# Nanobody replacements at the interface with yeast RAM2

The target was protein farnesyltransferase/geranylgeranyltransferase type-1 subunit alpha (RAM2) from Saccharomyces cerevisiae.

Target sequence: MEEYDYSDVKPLPIETDLQDELCRIMYTEDYKRLMGLARALISLNELSPRALQLTAEIIDVAPAFYTIWNYRFNIVRHMMSESEDTVLYLNKELDWLDEVTLNNPKNYQIWSYRQSLLKLHPSPSFKRELPILKLMIDDDSKNYHVWSYRKWCCLFFSDFQHELAYASDLIETDIYNNSAWTHRMFYWVNAKDVISKVELADELQFIMDKIQLVPQNISPWTYLRGFQELFHDRLQWDSKVVDFATTFIGDVLSLPIGSPEDLPEIESSYALEFLAYHWGADPCTRDNAVKAYSLLAIKYDPIRKNLWHHKINNLN

Starting nanobody (numbered sequentially, not by an antibody scheme): QVQLVESGGGMVQPGGSLRLSCAASGFIFSIYAMSWVRRAPGKGPEWVSTISGSGGSTSYADSVKGRFTISRDNAKNTLYLQMNSLKPEDTALYYCARDLTPYYDSSGSEFDYWGQGTQVTVSS

The predicted pose of the binder on its target:
């Protein structure tokens, strides 16, 4: 930590209404001094090394204070324009931001600031982003902000080259990781203008293999439904997925709807839900959909029975 | 600020050993792959060895395989190169470098920071 002289700066006091008085009971004298100096330097529009350091100190204790992030960005933009090596300057700022990210993993302003830095950067690199992204996903594989930032990077750099393999590795590590499944769909939606029939067939096989491994996993069933809605090639593909999904429910649709104890166990209630959704889209198969939703309500997913009754009502 | 400071160089006779160290600061050391790169007199830079952020994966140039060992201590933010069976052709300025090359990319090395180097001289 560099130490700077602020003796020429008159700190501006907190000037708040009574509402802010309740929020101020937790403030230390050091916090009040830091904020007073910040208000003074902002009012002077001072874009200096000491102002940069002050913003880092404030972010350390108050990382959600968006005004300080905006002020820091203005300082960085000014100082990089005076730097002999703009790339080195911004890379140093990104390295500092990595440290802040480690200490504040759920703060969304960090990722917004990082986007702003990359937009400013004369030679930004997706490869430079990968170490911090890996760290944060390894720490919390469901961190929405980190996943949103990675998706933004893919679009910003127009680079999806490794995202399918990355999603595959995460699914192999934890087949229940819905964020990894969602990112895999993001790849197919955004990475290519034209997707070949071979690629679609291979993806269907990937989905079916993962369902076969753990049939009662909601993530690949939800993914299959979404993939079919976005990329499905009409009736021929429909027959294959219907035949596949049917293998997980046995003969339950041929049985009369009676009491729950008269119905057999099935391998996947999500298969039944998928089939009900599929059949509900076509008036010719609507009766099959009604029966599937009824079975879900009665035995195979009664916790959500109100959802299933709602689905049945919407078919009429 | 990112800093990489090499030490441990010196003069040694052929067949001798040296251990180089690189003290790292100003970044999260454990998430970055690190490399040793050397520059012999009158020559361009030559990659020597790379170690993954965790330390679980290492690689070596053919010219040093079996003689050099790269290692790291993430608790001390320090990178090491143990050099055994040294040859006159190992004489060079040795740099510690932060390596951005992803594990899946074999097209070349990409270094964004390196130090000032430590001199290794192997002569009889």
């Amino acid at each position: 930590m560099e130490e700077y002289d602020y003796s020429d700066v008159k700190p501006l006091p907190i000037e708040t209404d009574l509402q802010d008085e309740l929020c101020r009971i937790m403030y230390t004298e050091d916090y009040k001094r830091l904020m007073g100096l910040a208000r003074a330097l902002i009012s002077l529009n001072e874009l200096s090394p000491r102002a940069l350091q002050l913003t880092a100190e404030i972010i350390d204790v108050a990382p959600a204070f968006y005004t300080i992030w905006n002020y820091r960005f203005n300082i960085v933009r000014h100082m990089m324009s005076e730097s002999e090596d703009t790339v080195l300057y911004l890379n140093k700022e990104l390295d500092w931001l990595d440290e802040v990210t480690l200490n504040n993993p759920k703060n969304y302003q960090i990722w917004s600031y990082r986007q702003s830095l990359l937009k400013l950067h004369p030679s930004p690199s997706f490869k430079r982003e990968l170490p911090i992204l890996k760290l944060m996903i390894d720490d919390d594989s469901k961190n929405y902000h980190v996943w949103s930032y990675r998706k933004w990077c893919c679009l910003f750099f127009s680079d999806f080259q490794h995202e399918l393999a990355y999603a595959s590795d995460l699914i192999e590590t934890d087949i229940y990781n819905n964020s990894a499944w969602t990112h895999r769909m993001f790849y197919w939606v955004n990475a290519k203008d034209v997707i070949s029939k071979v690629e679609l067939a291979d993806e269907l096989q990937f989905i079916m293999d993962k369902i076969q491994l753990v049939p009662q996993n909601i993530s690949p069933w939800t993914y299959l439904r979404g993939f079919q809605e976005l990329f499905h090639d009409r009736l021929q593909w429909d027959s294959k997925v219907v035949d596949f999904a049917t293998t997980f429910i046995g003969d339950v649709l041929s049985l009369p709807i009676g009491s729950p104890e008269d119905l057999p166990e099935i391998e996947s209630s999500y298969a039944l839900e998928f089939l009900a959704y599929h059949w509900g889209a076509d008036p010719c198969t609507r009766d099959n959909a009604v029966k599937a939703y009824s079975l879900l309500a009665i035995k195979y997913d009664p916790i959500r029975k109100n959802l299933w009754h709602h689905k049945i009502n919407n078919l009429n | 600020q990112v800093q990489l400071v090499e030490s441990g160089g010196g003069m040694v006779q052929p067949g001798g050993s040296l251990r180089l160290s690189c003290a790292a600061s100003g970044f999260i050391f454990s998430i970055y792959a690190m490399s040793w790169v050397r520059r012999a007199p009158g020559k361009g830079p030559e990659w020597v060895s790379t170690i993954s952020g965790s330390g679980g994966s290492t690689s070596y140039a053919d010219s040093v395989k079996g003689r050099f060992t790269i290692s790291r201590d993430n608790a001390k933010n320090t990178l090491y190169l143990q050099m055994n069976s040294l040859k006159p052709e190992d004489t060079a300025l040795y740099y510690c470098a932060r390596d951005l090359t992803p594990y899946y990319d074999s097209s070349g090395s990409e270094f964004d920071y390196w130090g000032q180097g430590t001199q290794v001289t192997v002569s009889s």

All structures and binding effects described here were computed, and none was measured.

## The CDR3 loop

P102T+F111M in the binder weakened predicted binding relative to the starting design. P102 had rested against target K127 and L130, whereas F111 had no persistent target contact. The variant could not be placed reliably on the target, and the two effects were not separable.

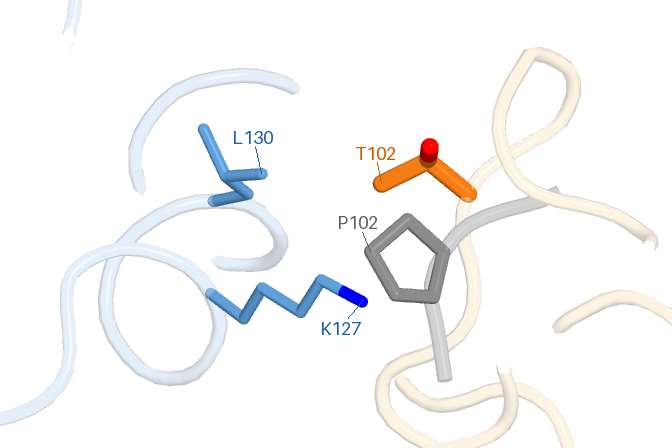
P102T beside target K127 and L130, with the old side chain in gray, the new one in orange and target residues in blue. The close-ups each come from a single predicted structure, whose polar contacts are dashed; the text follows the consensus of the predictions, so the two can differ.

The verdict on Y104L was essentially unchanged predicted binding, and it was not kept. Leucine lost the tyrosine's packing on target H162. Binder Q1 also stopped packing on target K92, and binder P102 and D105 lost their packing and salt bridge, respectively, with target K127. These contacts appeared dispensable in this background.

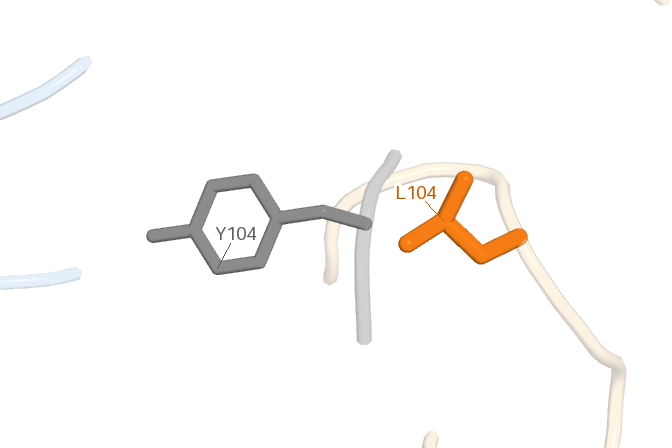
Y104L, with the old binder overlaid on the new pose and no target residue close enough to draw.

Incorporating P102T+S109P probably reduced predicted affinity. S109 had no stable partner, while P102 had packed against target K127 and L130. No dependable pose emerged, so contacts could not explain the result, although a new proline may have restricted the loop backbone.

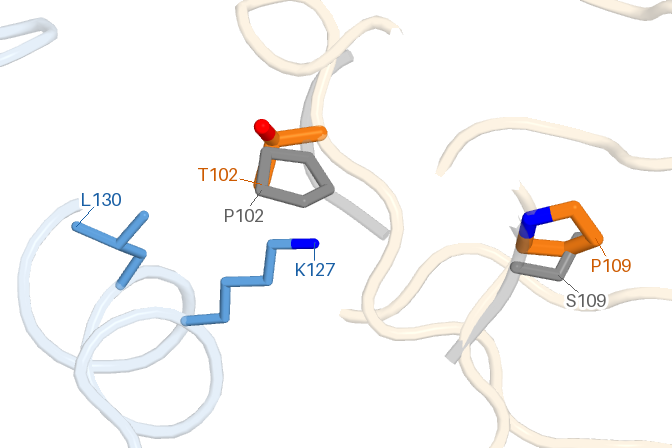
P102T+S109P with target K127 and L130.

The computed effect of D99A+P102T was slightly favorable, and this variant became the running best. Binder position 99 made no steady contact in either form, and T102 only grazed target K134. The pose shifted: binder I31 gained packing on target D98 and L102, and binder L100 on target K127. Losses included the hydrogen bond from Y32 to target D98 and the salt bridge from R98 to target D95. Since P102T had fared less well with other partners, D99A may have helped the loop accommodate it.

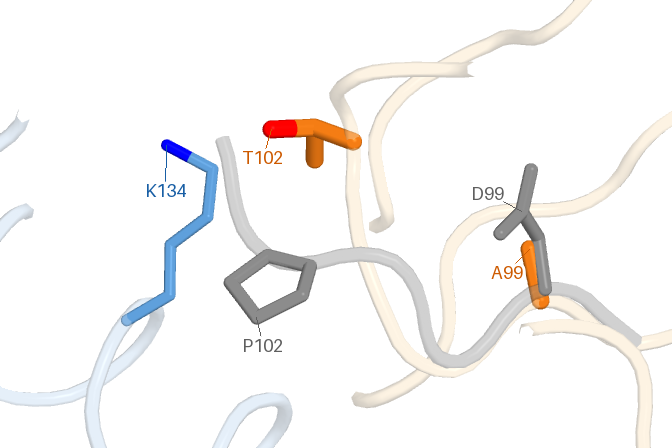
D99A+P102T with target K134, the old binder overlaid on the new pose.

A99D+T101S+T102P weakened modelled binding. It amounted to the starting sequence with one methyl group removed from T101, a residue that lightly touched target L130 in the running best. The pose was uncertain, and the loss could not be divided between T101S and the reversions.

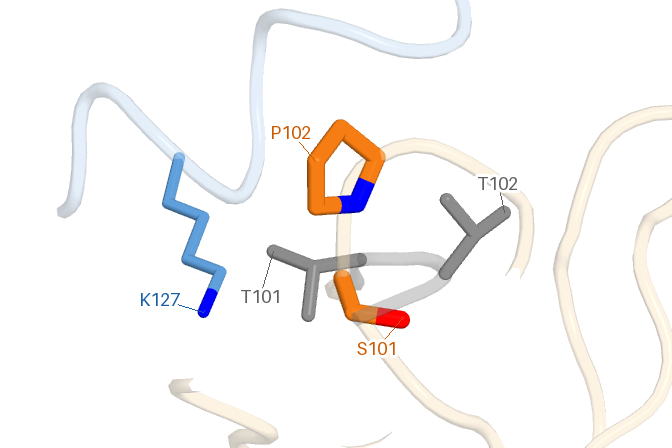
T101S+T102P with target K127, the old binder overlaid on the new pose.

## CDR1 and CDR2

For G53Y+A99D, the verdict was reduced predicted binding. In CDR2, G53 had no lasting contact, whereas Y53 packed on target K134. The pose moved, restoring the links from Y32 to target D98 and from R98 to target D95 but taking I31 off target D98 and L102. An aromatic ring can lie along a lysine's hydrocarbon stem, yet the new contacts apparently did not offset the costs.

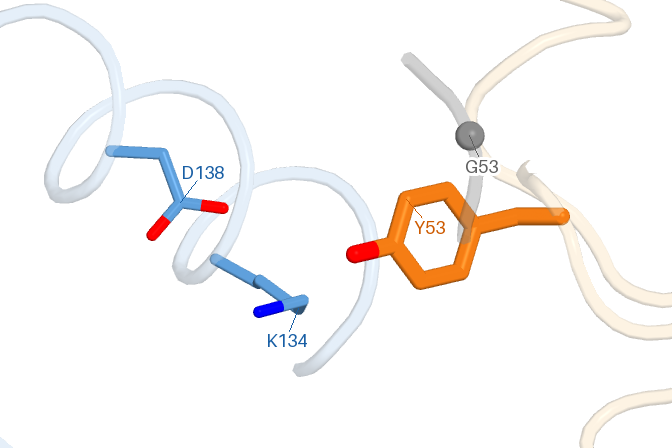
G53Y with target K134 and D138.

Incorporating I28K was predicted to reduce affinity sharply. In CDR1, I28 had packed against target D98, E99 and L102, and with lysine no reliable pose remained. Despite its two acidic residues, this patch seemed to favor a branched hydrophobic group lying against the leucine and the carbon portions of the acids.

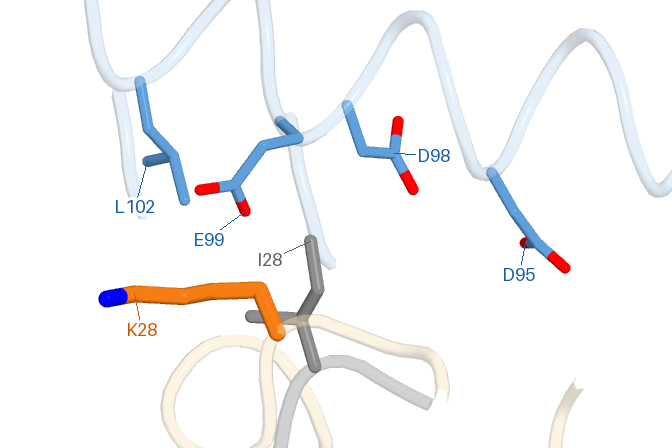
I28K with target D95, D98, E99 and L102.

The modelled effect of S30Y+A99D was roughly null, leaving the running best in place. Y30 reached target L135, where serine had made no steady contact. As with G53Y+A99D, the pose shifted, binder Y32 and R98 regained their polar links, and I31 left target D98 and L102. This suggested that A99D drove the rearrangement, with Y30 perhaps compensating for a small loss.

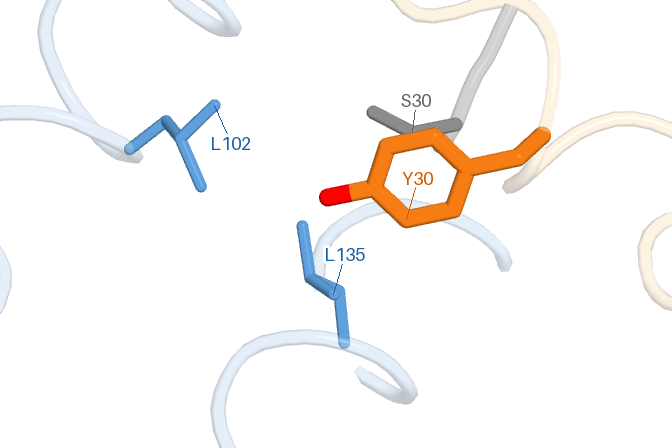
S30Y with target L102 and L135.

G53F+A99D weakened predicted binding. Like tyrosine, F53 gained packing on target K134. In the altered pose, binder Q1 engaged target K92, but I28 lost target E99 and I31 again lost target D98 and L102. Both rings fared poorly alongside A99D, which pointed to bulk at position 53 more than to the tyrosine hydroxyl.

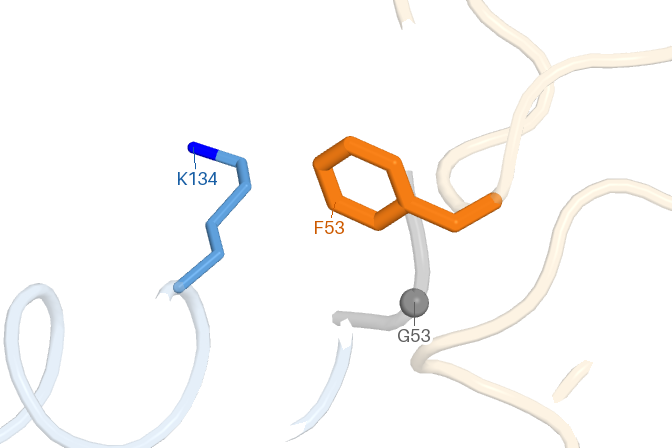
G53F with target K134.

The verdict on Y32W+S35A+S109T was greatly improved predicted binding, and all three replacements were carried forward. Y32 had packed only on target P131, whereas W32 covered both P131 and R128 of the target. Position 35 remained without a stable contact, and T109 lost the serine's hydrogen bond to target K127.

In the shifted pose, binder V2 packed on target D95, R98 recovered its salt bridge to that residue, and T102 met target K127, although binder I31 and Y103 lost some packing. A broad indole suits a surface of proline and arginine, making W32 a plausible contributor, but Y32W was not tested alone.

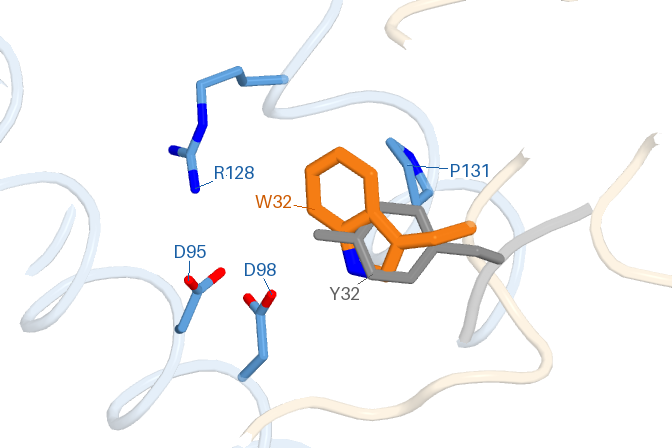
Y32W with target D95, D98, R128 and P131.

## CDR1 and the neighboring loop surfaces

Incorporating S54E+S107L did not appreciably alter computed affinity, and the pair was dropped. Neither position 54 in CDR2 nor position 107 in CDR3 engaged the target steadily before or after, which probably explained the tolerance of added charge and bulk.

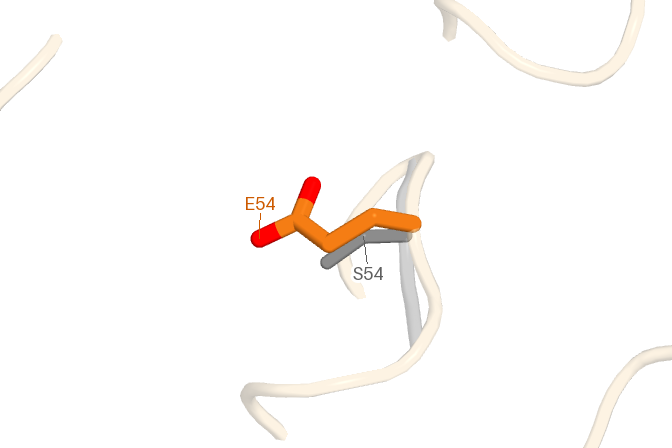
S54E, with no target residue close enough to draw.

The predicted effect of W32K was strongly unfavorable. Tryptophan had spanned target R128 and P131, and the lysine variant had no trustworthy pose. Removing the flat ring while placing a positive charge near an arginine was a likely cause.

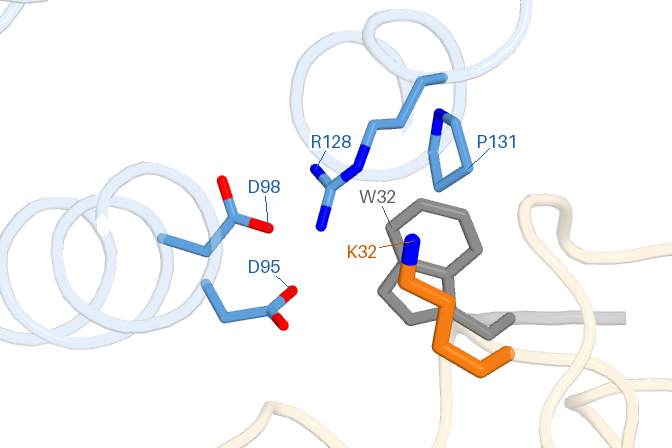
W32K with target D95, D98, R128 and P131.

S30K left modelled binding about as it was and was not retained. Neither side chain held a target contact. Packing from binder V2 to target D95 and a hydrogen bond from Y103 to target D169 disappeared at little apparent cost.

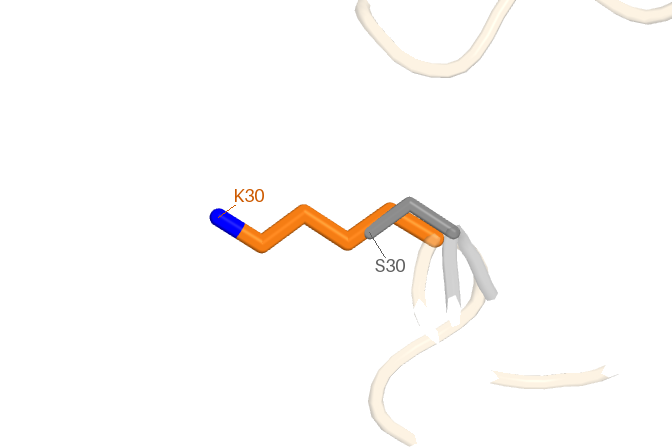
S30K, with no target residue near enough to be shown.

For S30K+A35S+S54E, the verdict was nearly unchanged predicted binding, so the running best stood. None of these positions had a steady partner in either form, and the same V2 and Y103 contacts were lost. Tolerance of the return to S35 suggested that S35A had contributed little to the earlier gain.

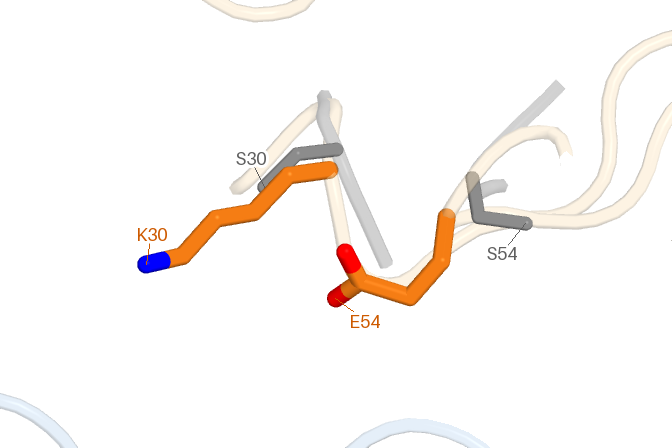
S30K+S54E, with no target residue close enough to draw.

Incorporating G53S+S106E boosted predicted affinity and gave a new running best. Neither position made persistent target contact before or after, so contacts did not explain the gain. Serine may have limited CDR2 flexibility, or glutamate may have improved longer-range electrostatics, but the two were not separated.

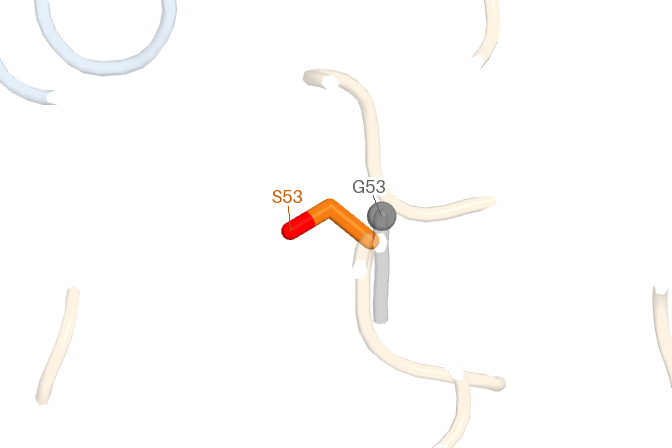
G53S, with no target residue near enough to be shown.

## CDR3 contacts and CDR1 position 28

The computed effect of T102S was probably unfavorable. T102 had packed on target K127 and H162 and hydrogen-bonded to the histidine, and serine kept only the hydrogen bond. Binder L100 also lost packing on target R128, although binder Q1, Y103 and D112 gained contacts. The threonine methyl group thus seemed to supply useful packing.

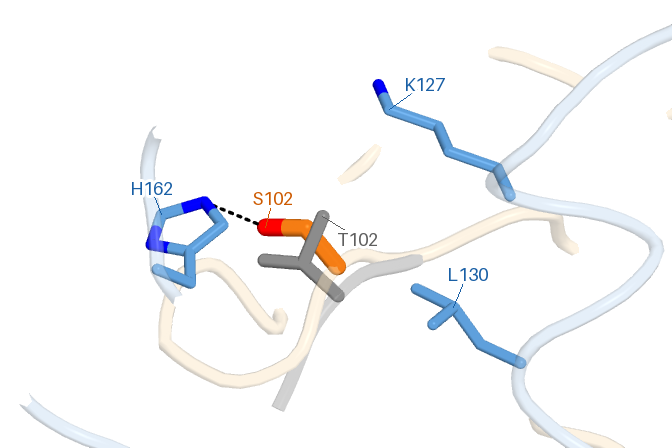
T102S with target K127, L130 and H162.

I28L+Y103P strengthened predicted binding, and both were retained. L28 preserved the packing on target D98, E99 and L102, and neighboring binder F27 gained packing on target D95. Y103 had packed on target K134 and Y166 and formed hydrogen bonds to target R150 and the backbone of target L130 and K134. P103 merely brushed target L130. A better leucine fit or a stiffer CDR3 may have outweighed these losses, but neither replacement could be credited alone.

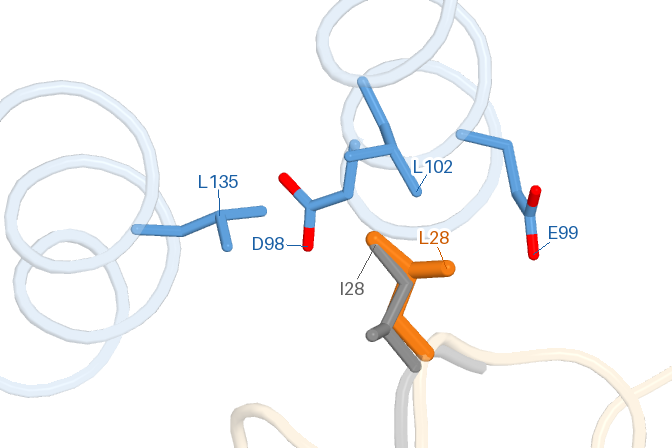
I28L with target D98, E99, L102 and L135.

The verdict on L28Y+Y113Q was reduced predicted binding. Y28 kept contact with target L102 and reached target L135, but left target D98 and E99. At the end of CDR3, Y113 had packed on target L88 and D95 and hydrogen-bonded to the aspartate, whereas Q113 only skimmed the leucine. Either loss could have accounted for the decline, which came despite new packing from binder Q1 on target K92.

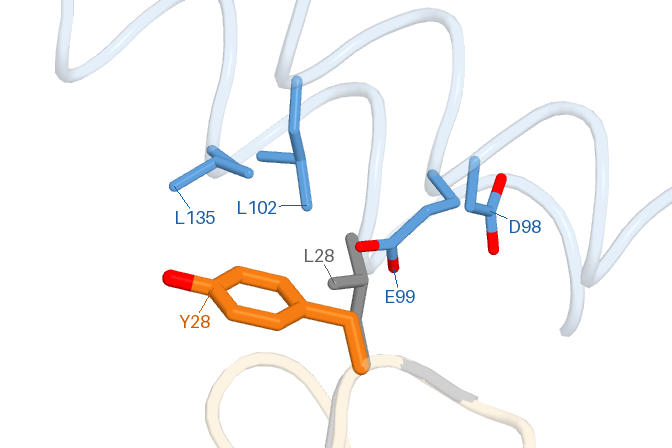
L28Y with target D98, E99, L102 and L135.

## The complete interface

The best design overall carried I28L+Y32W+S35A+G53S+D99A+P102T+Y103P+S106E+S109T. Its interface was modelled with confidence, and its predicted binding was far better than that of the starting nanobody.

Final sequence: QVQLVESGGGMVQPGGSLRLSCAASGFLFSIWAMAWVRRAPGKGPEWVSTISSSGGSTSYADSVKGRFTISRDNAKNTLYLQMNSLKPEDTALYYCARALTTPYDESGTEFDYWGQGTQVTVSS

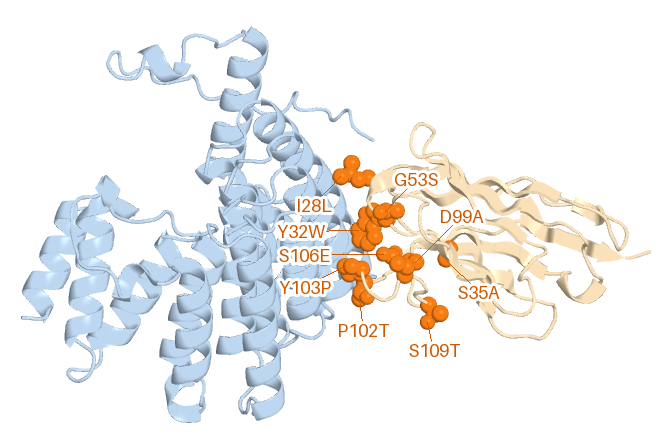
The whole final complex, with the target in pale blue, the binder in pale orange and side chains that differ from the start as orange spheres.

In CDR1, the predictions favored a hydrophobic face against the target helices. This comprised a branched aliphatic residue at position 28 on target D98, E99 and L102, and a large aromatic residue at position 32 on target R128 and P131. Binder F27 on target D95 and binder I31 on target P131, I132 and L135 completed the face, though neither was varied.

In CDR3, the favored design placed T102 against target K127, L130 and H162, and Y113 against target L88 and D95. Binder L100 packed on target K127 and R128, while binder R98, E110 and D112 formed salt bridges with target D95, K127 and R128, respectively; these four binder residues were never replaced. Y104 packed on target H162 and A165 and hydrogen-bonded to target D169, although leucine had been tolerated there in the starting background. Position 103 did not need a tyrosine, and positions 30, 54 and 107 appeared permissive.

The predictions argued most strongly against lysine at binder position 28 or 32, even with acidic target residues nearby. With less certainty, they also disfavored serine at position 102, aromatic residues at position 53 in combination with A99D, and tyrosine at position 28 together with glutamine at position 113.